Researcher: The binder covers a stretch of target surface with exposed strands, a cluster of aspartates and a small hydrophobic patch. The target is a polymerase nucleotidyl transferase domain-containing protein from Sulfuracidifex tepidarius, and the binder is a 70-residue minibinder.

Target: MSLKRQNNNLEEPISHMKNYQQGREKRSEERESEEVREYTSILCRGYSVILFGSRARNTNGPESDYDLLVIGKRCPPTPSSSAVDIHFVDLSSLERCVRDFDLVVIDAFYDGKLICDPLKVGGVRKLVMKRVEGLIRTENGWETV

Starting binder: MREILFQVKIRPRGEMSRLEQMRIVAREIAEVLRERGIRLQNAIIEIRRRERRNSYRYFVRIFYDPRFLQ

Computed backbone of the complex, before any changes:
């Protein structure tokens, strides 16, 4: 059973997930993508970065934000693009976040896309896969059997 | 005990009061409970709120005993 409420009556792909944002014109998706690449290239000098959420799962619409898990030792600089939603985790807290089932960390390592990994945290995915063993993956979360 | 974990993401156009946010979250929780036959009185619900640059994120954990399902 899905935890996510689905409404198929209107065929609006993003309208009722509470991702309520002002629409932009067609050019904005290309420009946003370039802005995100520029921002992540700067972050990759000192942060490990994972793209997660709908854009990583390829279920996004053109107005979807870019959910970035950013792992490092200090809060990252603020992106200029409003399309980016930053989720910062201190490197020293990362494994505790997995143990405590921090949903952002779990989801990012489970079905996110690793953009860069200068801090060499990619191995945490093994911890995540162990942590979710036996659970049911739902659209917006997880369930025990 | 069984557990359901999920996120409610709210990305408002402008200012949205805490009350408006909680109405959305409560509606989502009620729907999850109803879909699974879980009575509110038989559930323990934990909610953690995180404010992000572009959104409010509510992380919900529902603990329930499957012996008391309808």
């Amino acid at each position: 059973m899905s935890l996510k409420r689905q409404n198929n009556n209107l065929e609006e792909p993003i309208s009722h997930m509470k991702n309520y944002q002002q629409g932009r014109e067609k050019r904005s998706e290309e420009r946003e993508s370039e802005e995100v690449r520029e921002y992540t290239s700067i972050l990759c000098r000192g942060y490990s970065v994972i793209l997660f959420g709908s854009r990583a799962r390829n279920t996004n619409g053109p107005e979807s934000d870019y959910d970035l898990l950013v792992i490092g030792k200090r809060c990252p600089p603020t992106p200029s693009s409003s399309a980016v939603d930053i989720h910062f985790v201190d490197l020293s807290s990362l494994e505790r976040c997995v143990r405590d089932f921090d949903l952002v960390v779990i989801d990012a390592f489970y079905d996110g896309k690793l953009i860069c990994d200068p801090l060499k945290v990619g191995g945490v995915r093994k911890l995540v896969m162990k942590r979710v063993e036996g659970l049911i993956r739902t659209e917006n979360g997880w369930e025990t059997v | 005990m069984r557990e359901i974990l999920f996120q409610v993401k709210i990305r408002p156009r402008g200012e949205m009061s805490r009350l408006e946010q909680m109405r959305i979250v409560a509606r989502e929780i009620a729907e999850v409970l109803r879909e699974r036959g879980i009575r509110l009185q038989n559930a323990i619900i934990e909610i953690r709120r995180r404010e992000r640059r572009n959104s409010y994120r509510y992380f919900v954990r529902i603990f329930y005993d499957p012996r008391f399902l309808q």

Modeller: All the structures and changes in binding here are computed, with nothing measured. Each mutant is compared with the working design, the best one so far.

Researcher: Is L5M, in the binder's first strand, bad news for binding?

Modeller: No, predicted binding rises, and this becomes the working design. Like leucine, methionine packs against target F101 and W142 and keeps a backbone hydrogen bond with W142. The pose shifts, so its flexible chain may fit these rings better, though the unchanged contacts cannot confirm that.

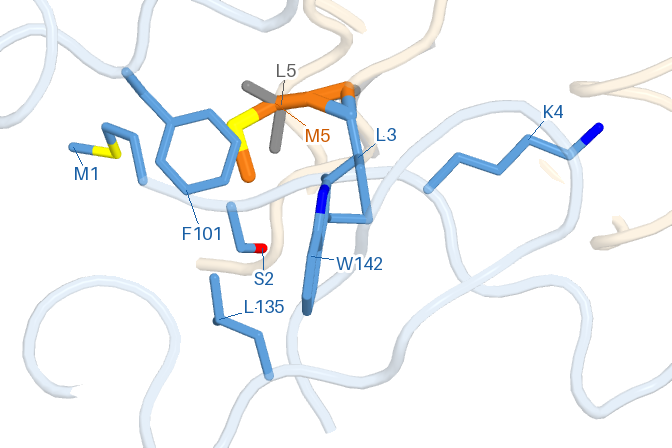
L5M near target F101 and W142, with the old side chain gray, the new one orange and target residues blue. The close-ups each come from a single predicted structure, whose polar contacts are dashed; some don't hold up in repeat predictions, and the text doesn't count them.

Researcher: Does R2F, in the same strand, favour or disfavour binding?

Modeller: Neither, by prediction, so R2 stays. Arginine rests on target V145 and hydrogen-bonds to its backbone. Phenylalanine gives up that bond and lies against both T144 and V145, apparently an even trade.

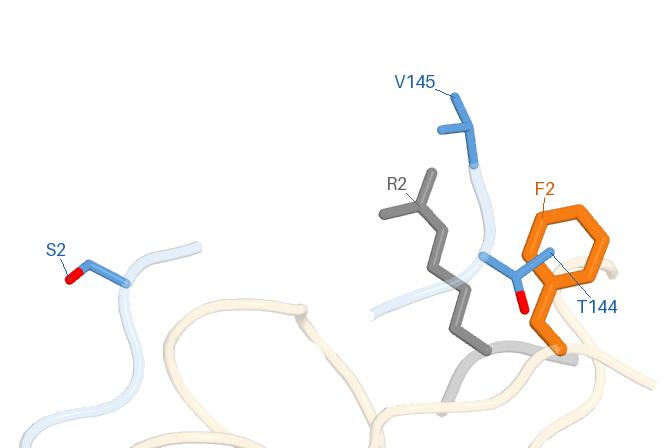
R2F with target T144 and V145.

Researcher: Does the loop mutation N54D undermine the working design?

Modeller: Yes, it is predicted to weaken binding and is dropped. Asparagine hydrogen-bonds to target D65 and the S82 backbone, whereas aspartate only grazes S82. A negative charge probably suits this acidic area poorly, even though binder R52 gains a salt bridge with target D85.

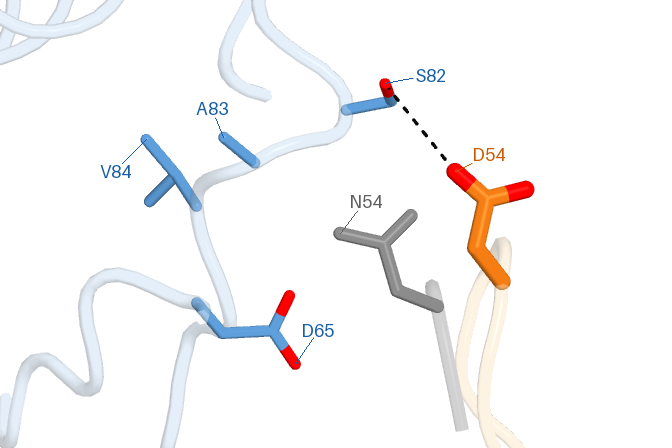
N54D with target D65 and S82.

Researcher: Back in the first strand, does I4Q hurt?

Modeller: Yes, modelled binding suffers. Isoleucine packs against target E143. Glutamine keeps that contact and adds a hydrogen bond to it, but the pose moves, and the extra bond evidently brings no net benefit. I4 stays.

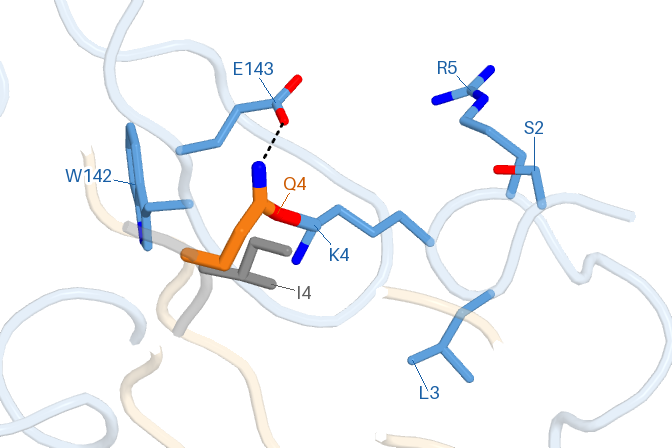
I4Q with target W142 and E143.

Researcher: Which way does E3M move binding?

Modeller: Neither way in the prediction, so it is not kept. Both residues hydrogen-bond to target T144 through their backbone, which needs no particular side chain. Elsewhere, binder R61 gains a bond to the target F101 backbone and moves clear of the like-charged R131.

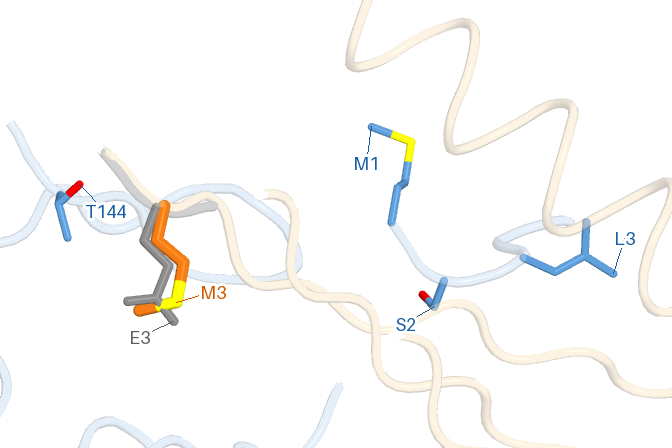
E3M with target T144.

Researcher: Does I4F set the working design back?

Modeller: Yes, expected binding falls, and the mutant is discarded. The ring reaches beyond target E143 to T138 and N140, and binder Y64 gains a hydrogen bond to E143. The pose shifts too, but the added contacts do not explain the decline.

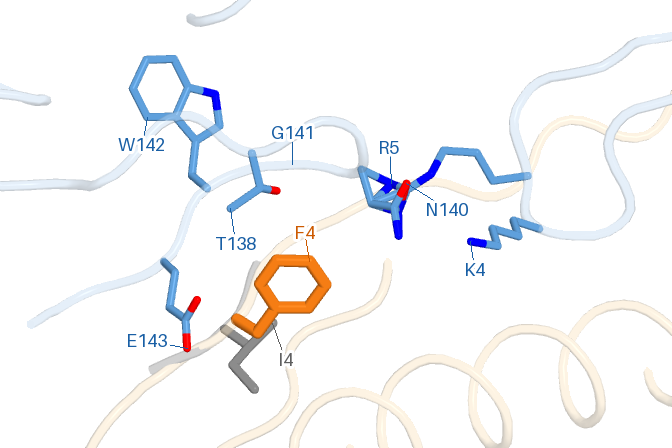
I4F with target T138, N140 and E143.

Researcher: Is E3L bad news?

Modeller: No, the prediction is neutral, and E3 remains. Leucine preserves the backbone bonds to target T144, and binder R61 rearranges just as it does with methionine.

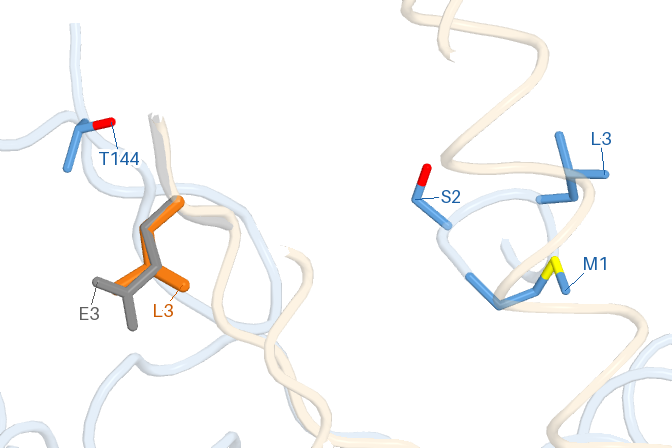
E3L with target T144.

Researcher: Does I4T help or hinder?

Modeller: It hinders predicted binding, so it is set aside. Threonine only brushes target W142 and E143, losing isoleucine's packing on E143. Since glutamine and phenylalanine also fall short, I infer that this position suits isoleucine's particular combination of size, shape and hydrophobicity.

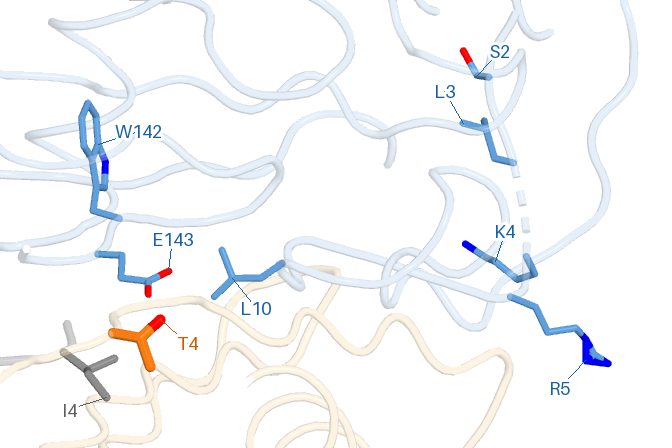
I4T with target W142 and E143.

Researcher: Does E3V undercut what already works?

Modeller: No, it keeps pace in the model, without being adopted. Despite a shift in pose, the backbone bonds to target T144 survive, and binder R61 makes the same adjustment as before.

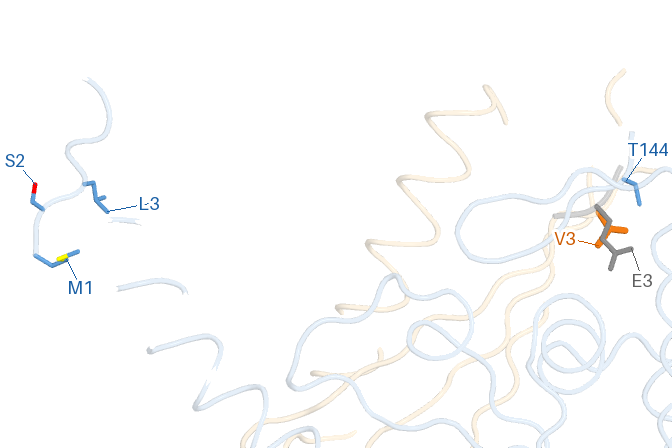
E3V with target T144.

Researcher: Does binding suffer with F6Y, further along that strand?

Modeller: No, computed binding is about the same, and F6 stays. Phenylalanine only skims target L3, L103, N140 and G141. Tyrosine settles against the target's L3, but its hydroxyl makes no hydrogen bond to the target.

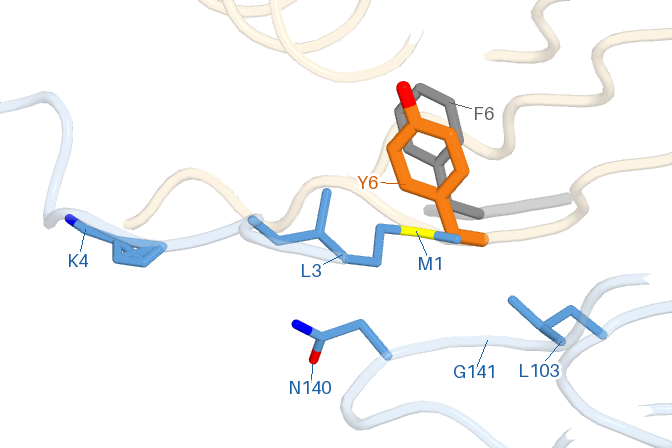
F6Y with target L3, L103, N140 and G141.

Researcher: Is R2S favourable or unfavourable?

Modeller: It is predicted to be neither, and is not kept. Serine loses both of arginine's contacts with target V145 and is left just grazing T144. Together with R2F, this suggests that the side chain here contributes little.

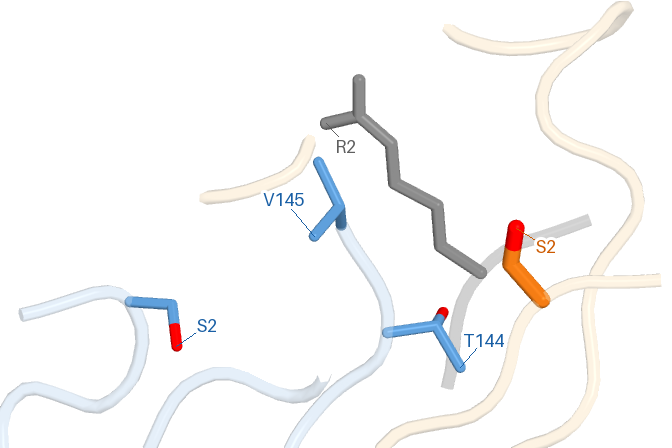
R2S with target T144 and V145.

Researcher: Does F59L, in the binder's third strand, undermine the interface?

Modeller: Yes, predicted binding drops sharply, so F59 stays. Its ring covers target L103 and V104, while leucine reaches only L103. The pose shifts, and binder R61 loses its hydrogen bond to the target D100 backbone. The broader ring probably anchors the binder on this hydrophobic patch.

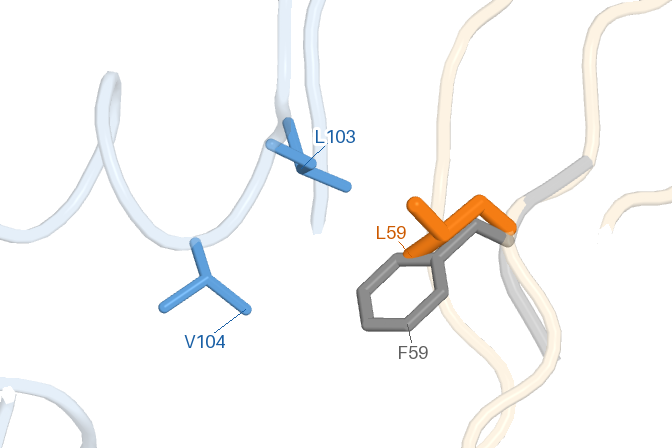
F59L with target L103 and V104.

Researcher: Is S55Y, in the loop before that strand, a problem?

Modeller: Yes, modelled binding suffers badly, and the mutant is dropped. Serine has only a glancing contact with target D85, while tyrosine packs against it and hydrogen-bonds to it. The pose moves, so the ring may be too bulky for the loop to sit as before.

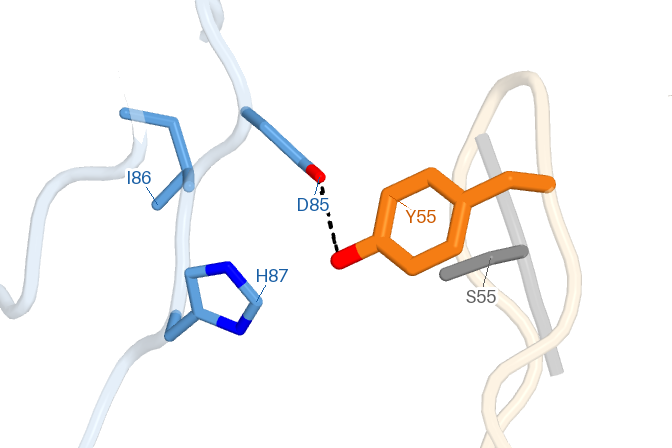
S55Y with target D85, I86 and H87.

Researcher: Does N54T favour binding or work against it?

Modeller: It favours predicted binding and joins L5M in the working design. Threonine keeps the hydrogen bond to target D65 and gives up the one to S82. It bonds to D85 through both side chain and backbone, and packs against D65, A83 and D85. Binder R11 loses its salt bridge with target D65, but an uncharged donor that also packs seems to suit these aspartates.

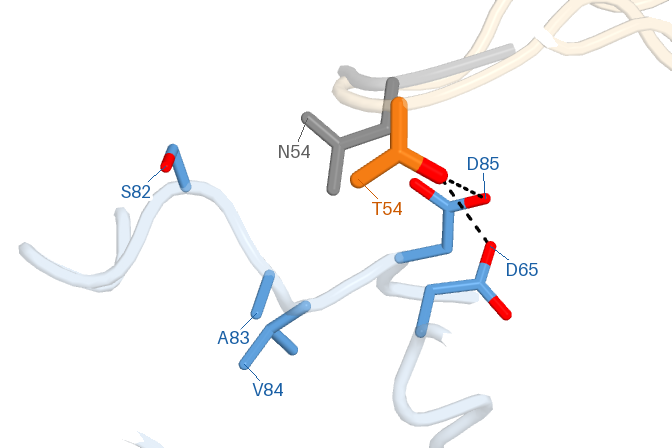
N54T with target D65, A83 and D85.

Researcher: Does R57Y, in the third strand, undermine that design?

Modeller: No, it is predicted to build on it, and is carried forward. Arginine forms salt bridges with target D65, D67 and D85. Tyrosine instead hydrogen-bonds to D67 and D85 and lies against D85 and H87. Binder R50 gains a salt bridge with target D102, binder R52 leaves target H87, and binder R53 moves its packing from target P79 to S82. Hydrogen bonding plus ring packing may be worth more here than charge.

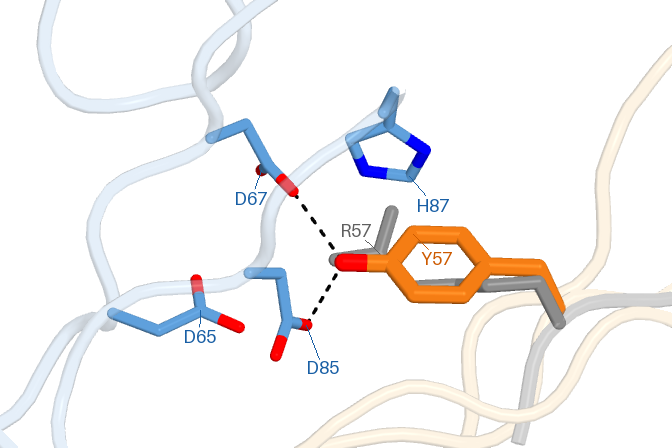
R57Y with target D65, D67, D85 and H87.

Researcher: Is S55T bad for binding?

Modeller: Yes, the predicted loss is large, and S55 stays. In the current working design, serine hydrogen-bonds to target D65, and threonine switches to D85. The pose shifts, and binder R52 and R53 lose their packing on target D85 and S82, although binder R11 regains its salt bridge with target D65. As with tyrosine, extra bulk seems to unsettle the loop.

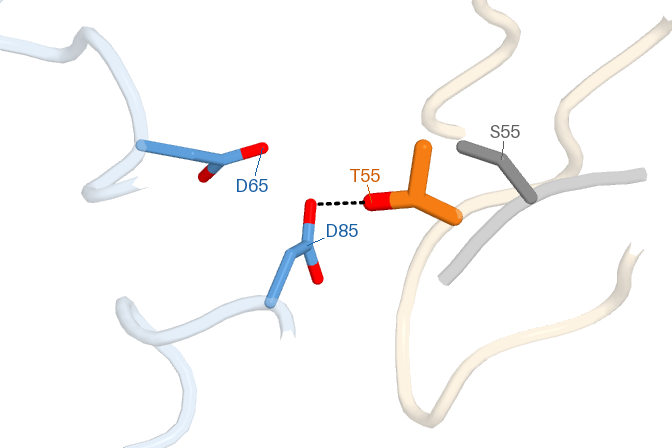
S55T with target D65 and D85.

Researcher: What does R52A, in the same loop, do to binding?

Modeller: It does little either way in the model, so R52 is retained. Alanine still packs on target D85 but lacks arginine's hydrogen bond to the I86 backbone. Binder R50 also loses its salt bridge with target D102, so neither interaction looks essential.

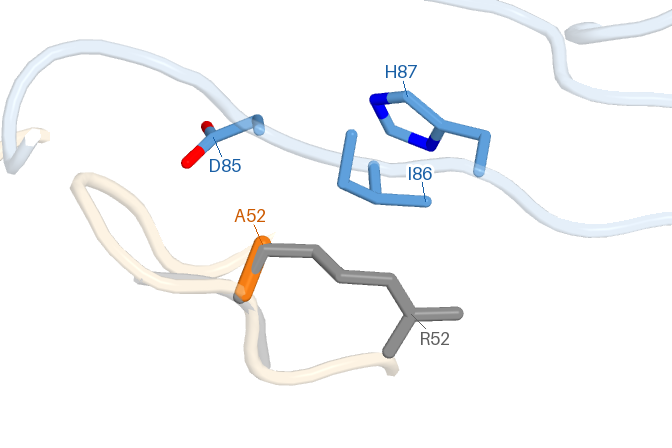
R52A with target D85 and I86.

Researcher: Does E3I erode the working design?

Modeller: No, predicted binding holds level, and E3 stays. The backbone bonds to target T144 persist, binder F6 now packs on target N140, and binder R61 adjusts as in the other mutants at this position.

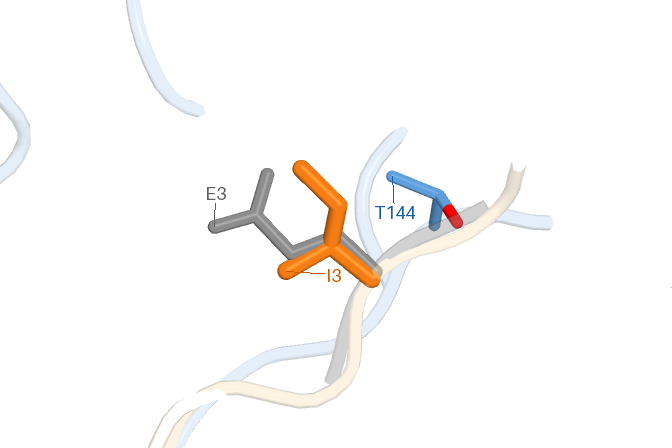
E3I with target T144.

Researcher: Does Q7M, in the first strand, cost any binding?

Modeller: No, it is computed to be neutral and is not adopted. Methionine keeps the backbone hydrogen bond with target N140 but loses glutamine's packing on L103. Binder Y57 gains packing on target D67, while binder R50 loses its salt bridge with target D102. The backbone bond is probably what counts here.

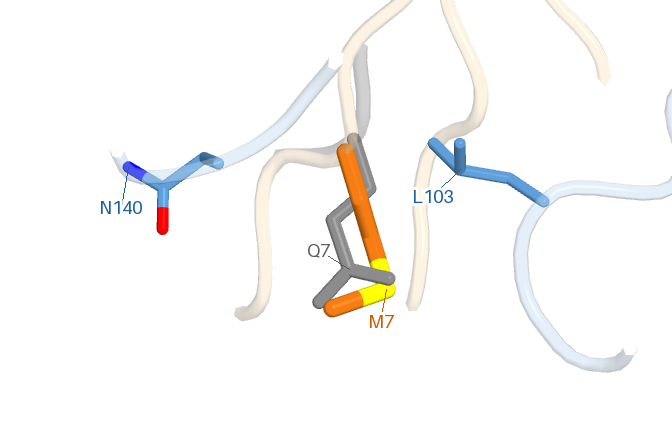
Q7M with target L103 and N140.

Researcher: Which design is best overall?

Modeller: The one carrying L5M, N54T and R57Y. It is predicted to bind far better than the starting binder, and its interface is modelled with confidence.

Final binder: MREIMFQVKIRPRGEMSRLEQMRIVAREIAEVLRERGIRLQNAIIEIRRRERRTSYYYFVRIFYDPRFLQ

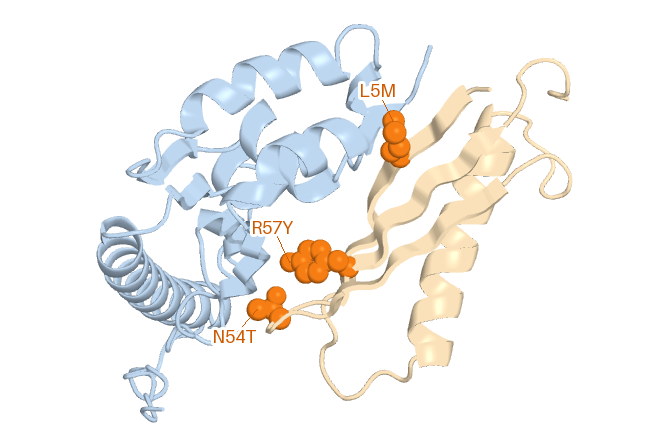
The final complex, with the target pale blue, the binder pale orange and the side chains at L5M, N54T and R57Y as orange spheres.

Researcher: What does this target want from a binder?

Modeller: The predictions favour a first strand whose backbone pairs with target N140, W142 and T144. Along it, they prefer isoleucine at binder position 4, against target E143, and methionine at 5, against target F101 and W142. Binder positions 2, 3, 6 and 7 tolerate the substitutions tried, as does 52. The hydrophobic patch at target L103 and V104 calls for phenylalanine at binder position 59.

Around target D65, D67 and D85, the predictions favour uncharged hydrogen-bond donors at three binder positions: threonine at 54, a small serine at 55 and tyrosine at 57. Binder K9 also keeps its salt bridges with target D65 and D67, though no mutant tests them. What to avoid, on these predictions, is a negative charge at 54, added bulk at 55, a smaller side chain at 59, and glutamine, phenylalanine or threonine at 4.